Scientist: The target is a DUF2173 family protein from a hydrothermal vent metagenome.
Target sequence: MSVYSAIARLPGVLAAGEYSYRGDRYSYDGDMTDEMAKMASIMCRSTSLTVHMQVNMMKSLGTDCGCSPSRGWVVNGADYTVCVIGNNFCFLNNGESSLNQVMSMLLEHVDDKNDEKI
Starting nanobody: QVQLQESGGGLVEAGGSLRLSCLGSGLIDEFNYMGWFRQAPGKEREFVASIRSSRGRTNYADSVKGRFTISRDNAKNTVYLQMSSLKPEDTAVYYCAGSELYRARVWGQGTQVTVSS

Colleague: The structures are modelled, and each effect on binding is a computational call based on how a prediction model scored the interface; nothing here is measured.

Scientist: Take a first variant with two edits, Ser54Ala in CDR2 and Leu101Ile in CDR3. What happens?

Colleague: Predicted affinity increases, so both edits join the working design. Numbering simply runs along the chain. Ser54 hydrogen-bonds to the target's Asp31, and Ala54 all but loses that contact. Leu101 packs on Met32, Met36 and Phe91; Ile101 keeps Met32 and Phe91 but trades Met36 for Leu14. Nearby, the binder's Tyr33 gains a hydrogen bond to Glu96. Ile suits this greasy patch, which may help, but the two edits aren't separated.

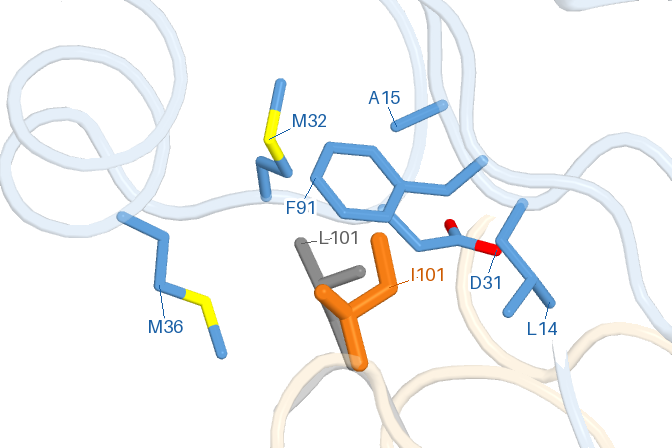
Leu101Ile, with the old side chain in gray, the new one in orange and target residues including Leu14, Met32, Met36 and Phe91 in blue. Dashes in these pictures mark polar contacts in a single prediction; the discussion ignores those that don't recur across predictions.

Scientist: Next, two CDR3 edits together: Ser99Gly and Ala104Pro.

Colleague: The modelled interaction gets much weaker, and the working design stays as it is. Ser99 packs on the target's Tyr80 and hydrogen-bonds to Asn93, while Ala104 only grazes Asp79 and Tyr80. With both edits, the model no longer places the binder reliably, so there are no new contacts to read. Gly99 has no side chain to replace the serine's contacts, which is a plausible cause, but Pro104 could be responsible too.

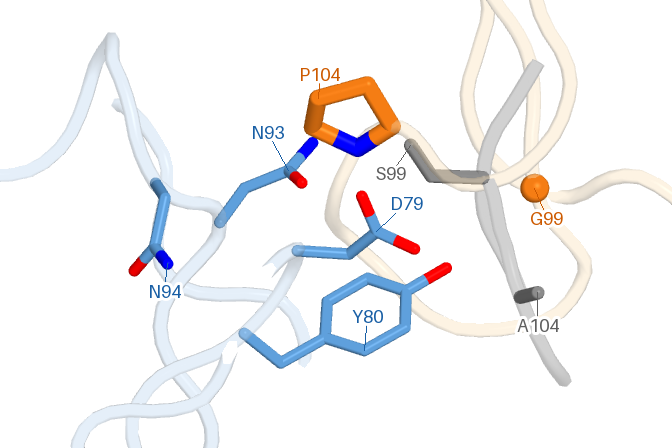
Ser99Gly and Ala104Pro laid onto the earlier design's pose, with target residues Asp79, Tyr80, Asn93 and Asn94.

Scientist: What does Phe31Ile do, in CDR1?

Colleague: It is predicted to strengthen binding, and it is carried forward. Neither Phe31 nor Ile31 holds a steady contact with the target. The one listed change is a loss: neighbouring Tyr33 stops packing on Asn93. The contacts don't explain the gain.

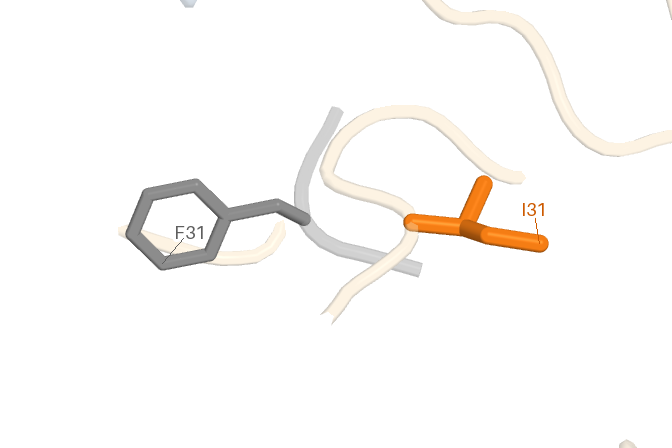
Phe31Ile, where no target residue is close enough to be drawn.

Scientist: Now a pair: Tyr33Arg in CDR1 with Arg55Asp in CDR2.

Colleague: Predicted affinity increases again, and the working design takes both. Tyr33 packs on the target's Gly12, Leu14 and Glu96 and hydrogen-bonds to Glu96. Arg33 still packs on Leu14, and it adds salt bridges to Asp31 and Glu96 plus a hydrogen bond to the backbone of Val13. A positive side chain between two acidic residues probably helps. In exchange, the binder's Arg52 loses hydrogen bonds to the backbones of Ala8 and Val13. Position 55 has no steady contact before or after, so Asp55's share is unknown.

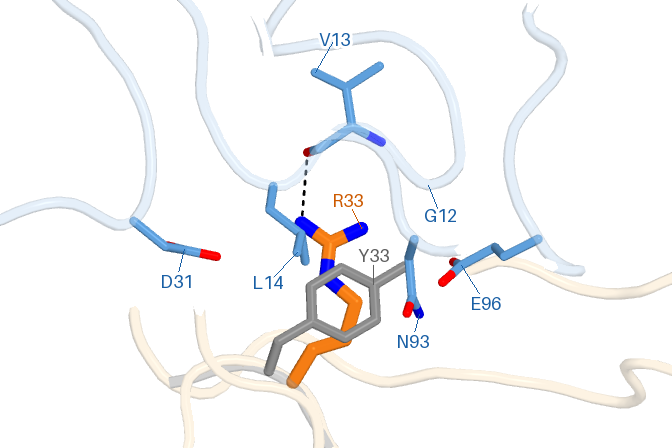
Tyr33Arg, with target residues including Val13, Leu14, Asp31 and Glu96.

Scientist: And Arg105Leu, near the end of CDR3?

Colleague: That edit is predicted to weaken binding severely, so it is dropped. Arg105 is a busy residue. Its side chain hydrogen-bonds to Asn93 and to the backbones of Asp79 and Asn94, and it packs on Asp79; its own backbone also bonds to Asp79. For Leu105 the model gives no trustworthy placement. Leucine is nonpolar and can't make those side-chain hydrogen bonds, which likely matters here.

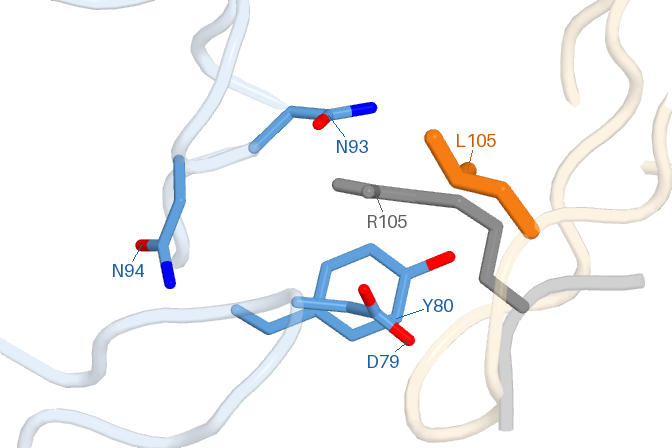
Arg105Leu, with target residues Asp79, Tyr80, Asn93 and Asn94.

Scientist: Consider Asn59Asp, in CDR2.

Colleague: The modelled interaction becomes far weaker, and the edit is left out. Asn59 packs on the target's Pro11 and hydrogen-bonds to Glu96. The two side chains are nearly the same size, but aspartate brings a negative charge up to an acidic residue. Repulsion is the likely problem, although the pose is too uncertain to show it.

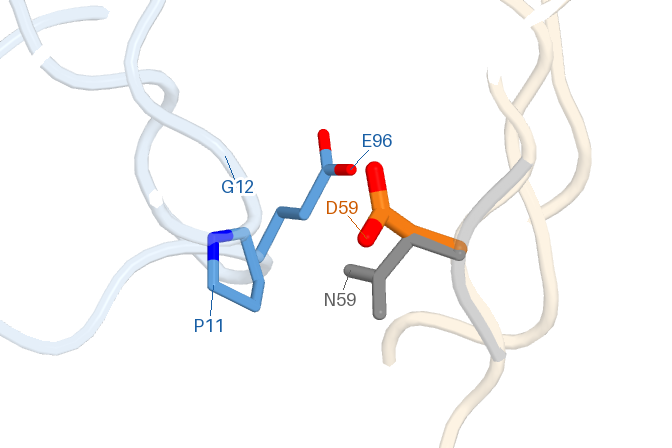
Asn59Asp laid onto the earlier design's pose, with target residues Pro11, Gly12 and Glu96.

Scientist: Suppose Arg33Tyr restores the original CDR1 residue while Ser99Ile changes CDR3.

Colleague: Predicted affinity falls steeply, and neither edit is kept. Arg33 gives up its salt bridges to Asp31 and Glu96, and Ser99 its packing on Tyr80 and hydrogen bond to Asn93. No dependable pose replaces them. Tyr33 sat in earlier working designs that were placed confidently, so the bulky, nonpolar Ile99 is the likelier culprit, but this pair can't prove it.

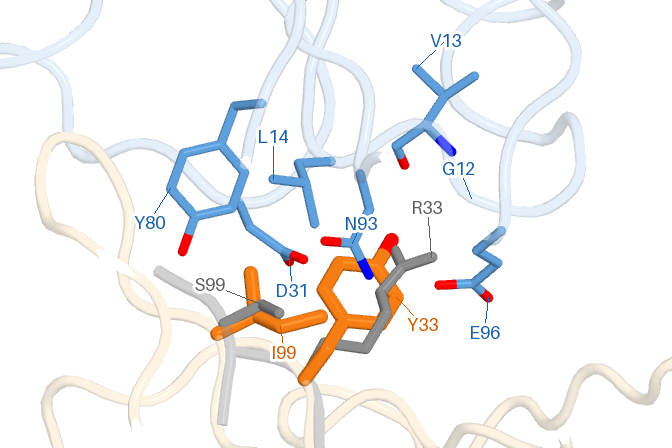
Arg33Tyr and Ser99Ile laid onto the earlier design's pose, with target residues including Leu14, Asp31, Tyr80, Asn93 and Glu96.

Scientist: What about Ser50Gly in CDR2 together with Gly98Pro at the start of CDR3?

Colleague: Together they are predicted to weaken binding by a wide margin, and the working design is unchanged. Ser50 hydrogen-bonds to the target's Glu96, which glycine, lacking a side chain, can't do. Gly98 has only a marginal contact with Tyr80, but proline is rigid and could disturb the loop. Either edit might be to blame, and the model offers no clear pose to decide between them.

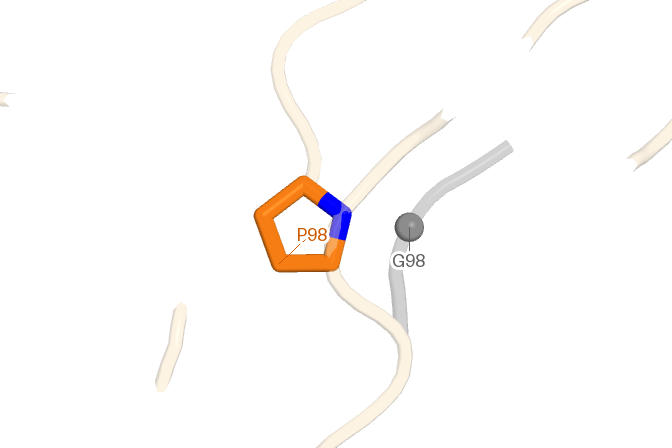
Gly98Pro, where no target residue is close enough to be drawn.

Scientist: Position 33 again, this time Arg33Lys alone.

Colleague: The modelled interaction gets weaker, so Arg33 stays. Lys33 still packs on Leu14 and keeps the salt bridge to Glu96, but it loses the one to Asp31 and the hydrogen bond to the backbone of Val13. Both residues are positive, but arginine's larger charged group can serve more partners at once, which probably accounts for the difference.

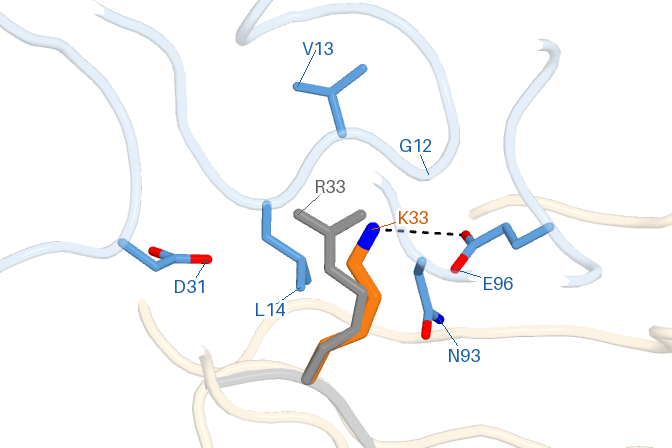
Arg33Lys, with target residues including Val13, Leu14, Asp31 and Glu96.

Scientist: A triple variant: Asn32Asp in CDR1, with Tyr102Arg and Arg105Gly in CDR3.

Colleague: Predicted affinity drops drastically, and all three are set aside. Asn32 packs on the target's Asp31, where a second negative charge looks unwelcome. Tyr102 packs on Met36, Met43 and Phe91 and hydrogen-bonds to the backbones of Met36 and Ala40. Arg105 holds the Asp79, Asn93 and Asn94 region. The binder can't be placed with confidence, and the blame can't be divided among the three.

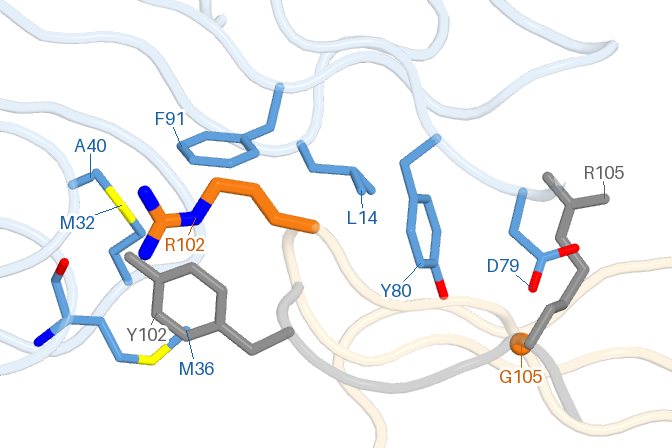
Tyr102Arg and Arg105Gly laid onto the earlier design's pose, with target residues including Met36, Ala40, Asp79, Tyr80 and Phe91.

Scientist: How does Asn59Met in CDR2 fare with Arg105His in CDR3?

Colleague: Badly: the pair is predicted to weaken binding by a large amount, and the working design stands. Asn59's hydrogen bond to Glu96 is beyond methionine's nonpolar side chain. Histidine is shorter than arginine and may not reach all of the partners around Asp79, Asn93 and Asn94. No reliable pose emerges, so the two effects stay tangled.

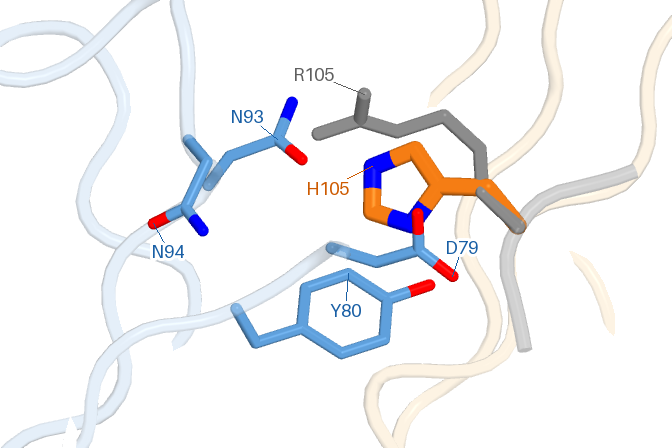
Arg105His laid onto the earlier design's pose, with target residues Asp79, Tyr80, Asn93 and Asn94.

Scientist: And Arg33His with Arg105Lys?

Colleague: Predicted affinity is essentially unchanged, so the working design isn't replaced. His33 still packs on Leu14 and hydrogen-bonds to Glu96, but it loses the salt bridges and the bond to Val13's backbone. Lys105 keeps its backbone bond to Asp79, its packing there and the hydrogen bond to Asn93, while losing those to the backbones of Asp79 and Asn94. Asn32 also stops packing on Asp31. Why these losses cost so little isn't clear from the contacts.

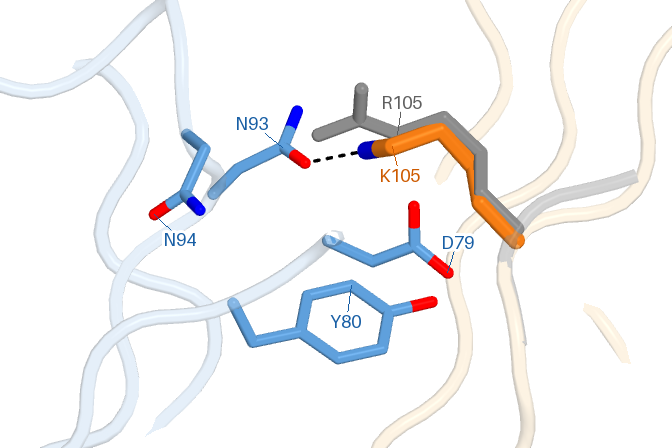
Arg105Lys, with target residues Asp79, Tyr80, Asn93 and Asn94.

Scientist: Try Ser99Gly by itself.

Colleague: The modelled interaction weakens greatly, and Ser99 stays. This isolates the edit first seen beside Ala104Pro: glycine alone is enough to lose the confident placement. What disappears is the serine side chain that packs on Tyr80 and hydrogen-bonds to Asn93, so a small polar group seems to matter here.

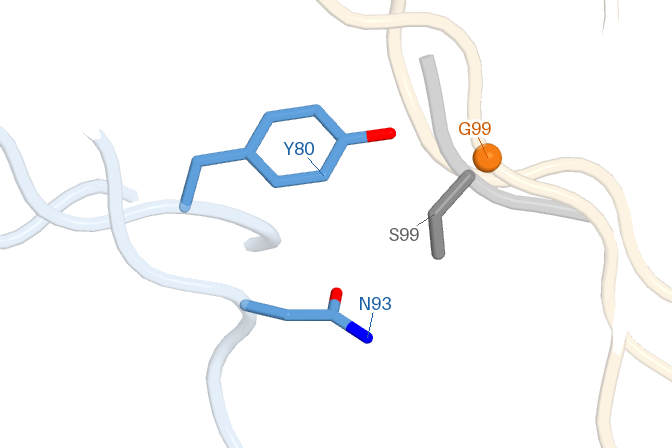
Ser99Gly laid onto the earlier design's pose, with target residues Tyr80 and Asn93.

Scientist: Now Arg52Asn in CDR2 with Glu100Gln in CDR3.

Colleague: No real change in predicted binding, and the edits aren't adopted. Arg52 makes a salt bridge to the target's Asp31; Asn52 makes a hydrogen bond to it instead. Position 100 bonds to Tyr80 through its own backbone, and does so with either side chain. Keeping a polar link to Asp31 may be enough, though a small loss and a small gain could also be cancelling out.

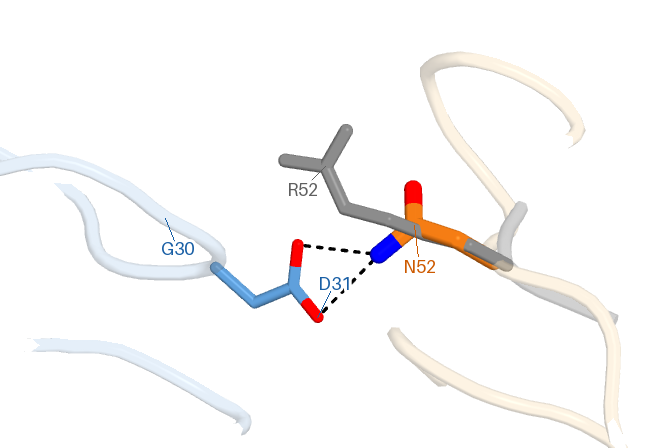
Arg52Asn, with target residues Gly30 and Asp31.

Scientist: What if position 52 keeps its charge, as Arg52Lys?

Colleague: This one is predicted to weaken binding, so Arg52 remains. The listed contact is the same before and after, a salt bridge to Asp31. The contacts therefore don't explain the loss, and charge alone evidently isn't the whole story at this position.

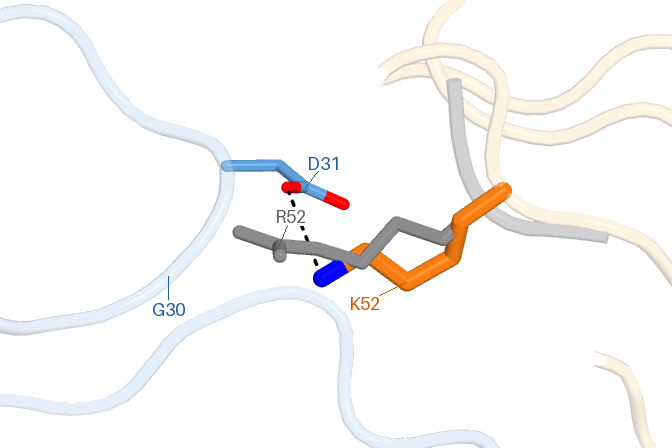
Arg52Lys, with target residues Gly30 and Asp31.

Scientist: Next, Ala104Trp and Arg105Leu, side by side in CDR3.

Colleague: Predicted affinity collapses, and the working design is kept. Arg105Leu does comparable damage alone, so losing arginine's polar contacts with Asp79, Asn93 and Asn94 could suffice. Ala104 only brushes Asp79 and Tyr80. Whether the much bulkier tryptophan adds harm can't be told, since the model settles on no clear pose.

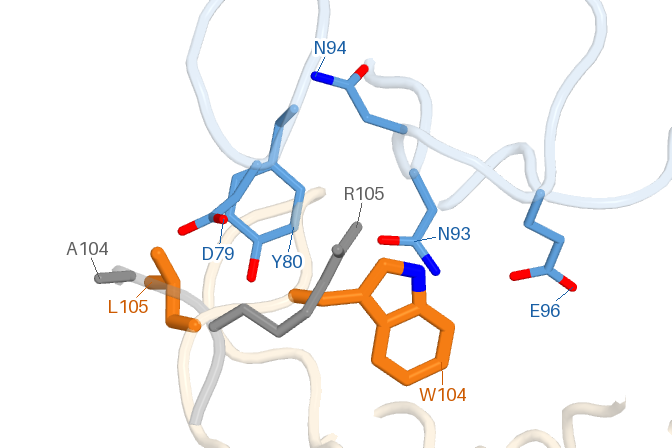
Ala104Trp and Arg105Leu laid onto the earlier design's pose, with target residues including Asp79, Tyr80, Asn93 and Asn94.

Scientist: Another triple: Asn32Thr in CDR1, Glu100Ala and Tyr102Phe in CDR3.

Colleague: The modelled interaction gets stronger, and all three edits are carried forward. Thr32 packs on Asp31 as Asn32 does, and Ala100 keeps the backbone hydrogen bond to Tyr80. Phe102 gives up tyrosine's hydrogen bonds to the backbones of Met36 and Ala40 but still packs on Met36, Met43 and Phe91. The aromatic ring seems to count for more than the hydroxyl in this nonpolar pocket, though which edit brings the gain is unresolved.

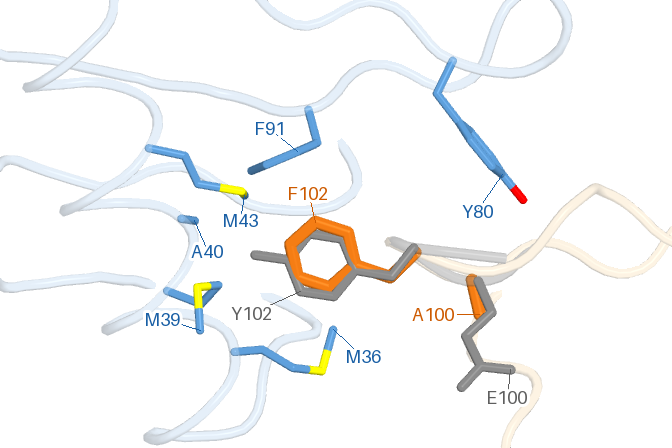
Tyr102Phe and Glu100Ala, with target residues including Met36, Ala40, Met43, Tyr80 and Phe91.

Scientist: And Ser50Asn, in CDR2?

Colleague: It is predicted to weaken binding, so Ser50 stays. Asn50 still hydrogen-bonds to Glu96, but the surroundings shift. Arg33 loses its salt bridge to Glu96, Asn59 its hydrogen bond there, and Phe47 its packing on Gly95. Arg105 gains a salt bridge to Glu96 and Thr32 a hydrogen bond to Asp31, without making up the difference. The larger side chain probably crowds a spot that several binder residues share.

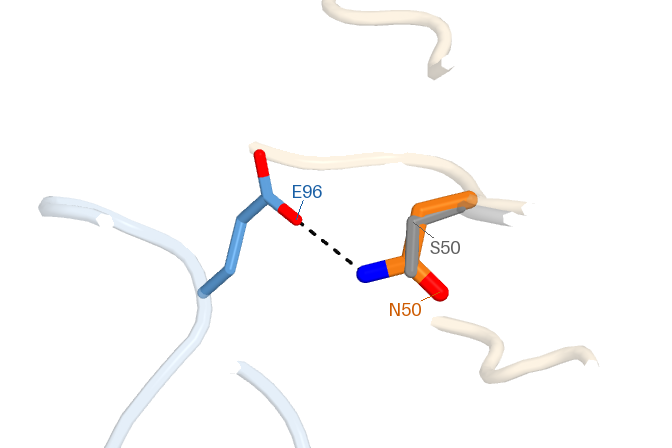
Ser50Asn, with target residue Glu96.

Scientist: Which design stands as the best overall?

Colleague: The one that took in Asn32Thr, Glu100Ala and Tyr102Phe. It also carries Phe31Ile, Tyr33Arg, Ser54Ala, Arg55Asp and Leu101Ile, and its predicted affinity is far above the starting design's.
Final design: QVQLQESGGGLVEAGGSLRLSCLGSGLIDEITRMGWFRQAPGKEREFVASIRSADGRTNYADSVKGRFTISRDNAKNTVYLQMSSLKPEDTAVYYCAGSAIFRARVWGQGTQVTVSS

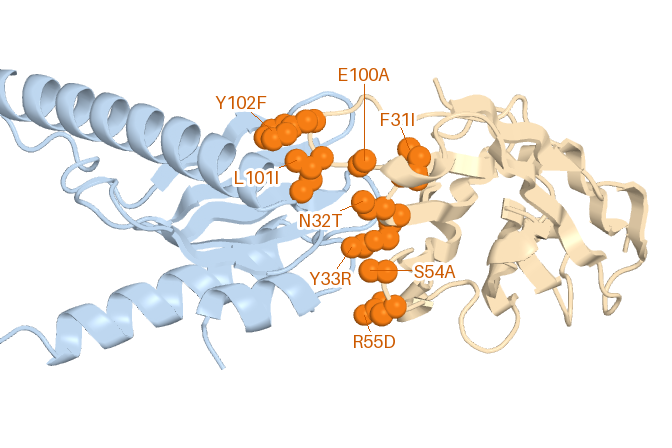
The whole final complex, with the target in pale blue, the binder in pale orange and the side chains that differ from the start as orange spheres.

Scientist: So what does this target want from a binder?

Colleague: The predictions favor three kinds of side chain, each in its place.

Toward the target's acidic Asp31 and Glu96, they favor positive or neutral polar groups. Arg33 outdoes lysine, and histidine holds level only alongside Arg105Lys. Arg52 also beats lysine, while asparagine breaks even alongside Glu100Gln. Asn59 should stay uncharged and polar, since aspartate alone is very costly. Ser50 should stay small, but glycine's effect is known only alongside Gly98Pro.

Against Leu14, Met32, Met36, Met43 and Phe91, they favor nonpolar bulk: Ile101 and an aromatic residue at 102, where phenylalanine serves without tyrosine's hydroxyl.

Around Asp79, Tyr80 and Asn93, they favor precise polar contacts. Ser99 is best left alone: glycine fails by itself, and isoleucine fails in company. Arg105 needs a long, positive side chain; leucine fails alone, and lysine is tolerated at least alongside His33.

What to avoid, then, is negative charge facing Glu96, and trimming or greasing positions 99 and 105. Proline at 98 or 104 is suspect but never tested alone. Positions 31 and 55 touch nothing steadily, so the gains that came with their edits offer no contact-based rule.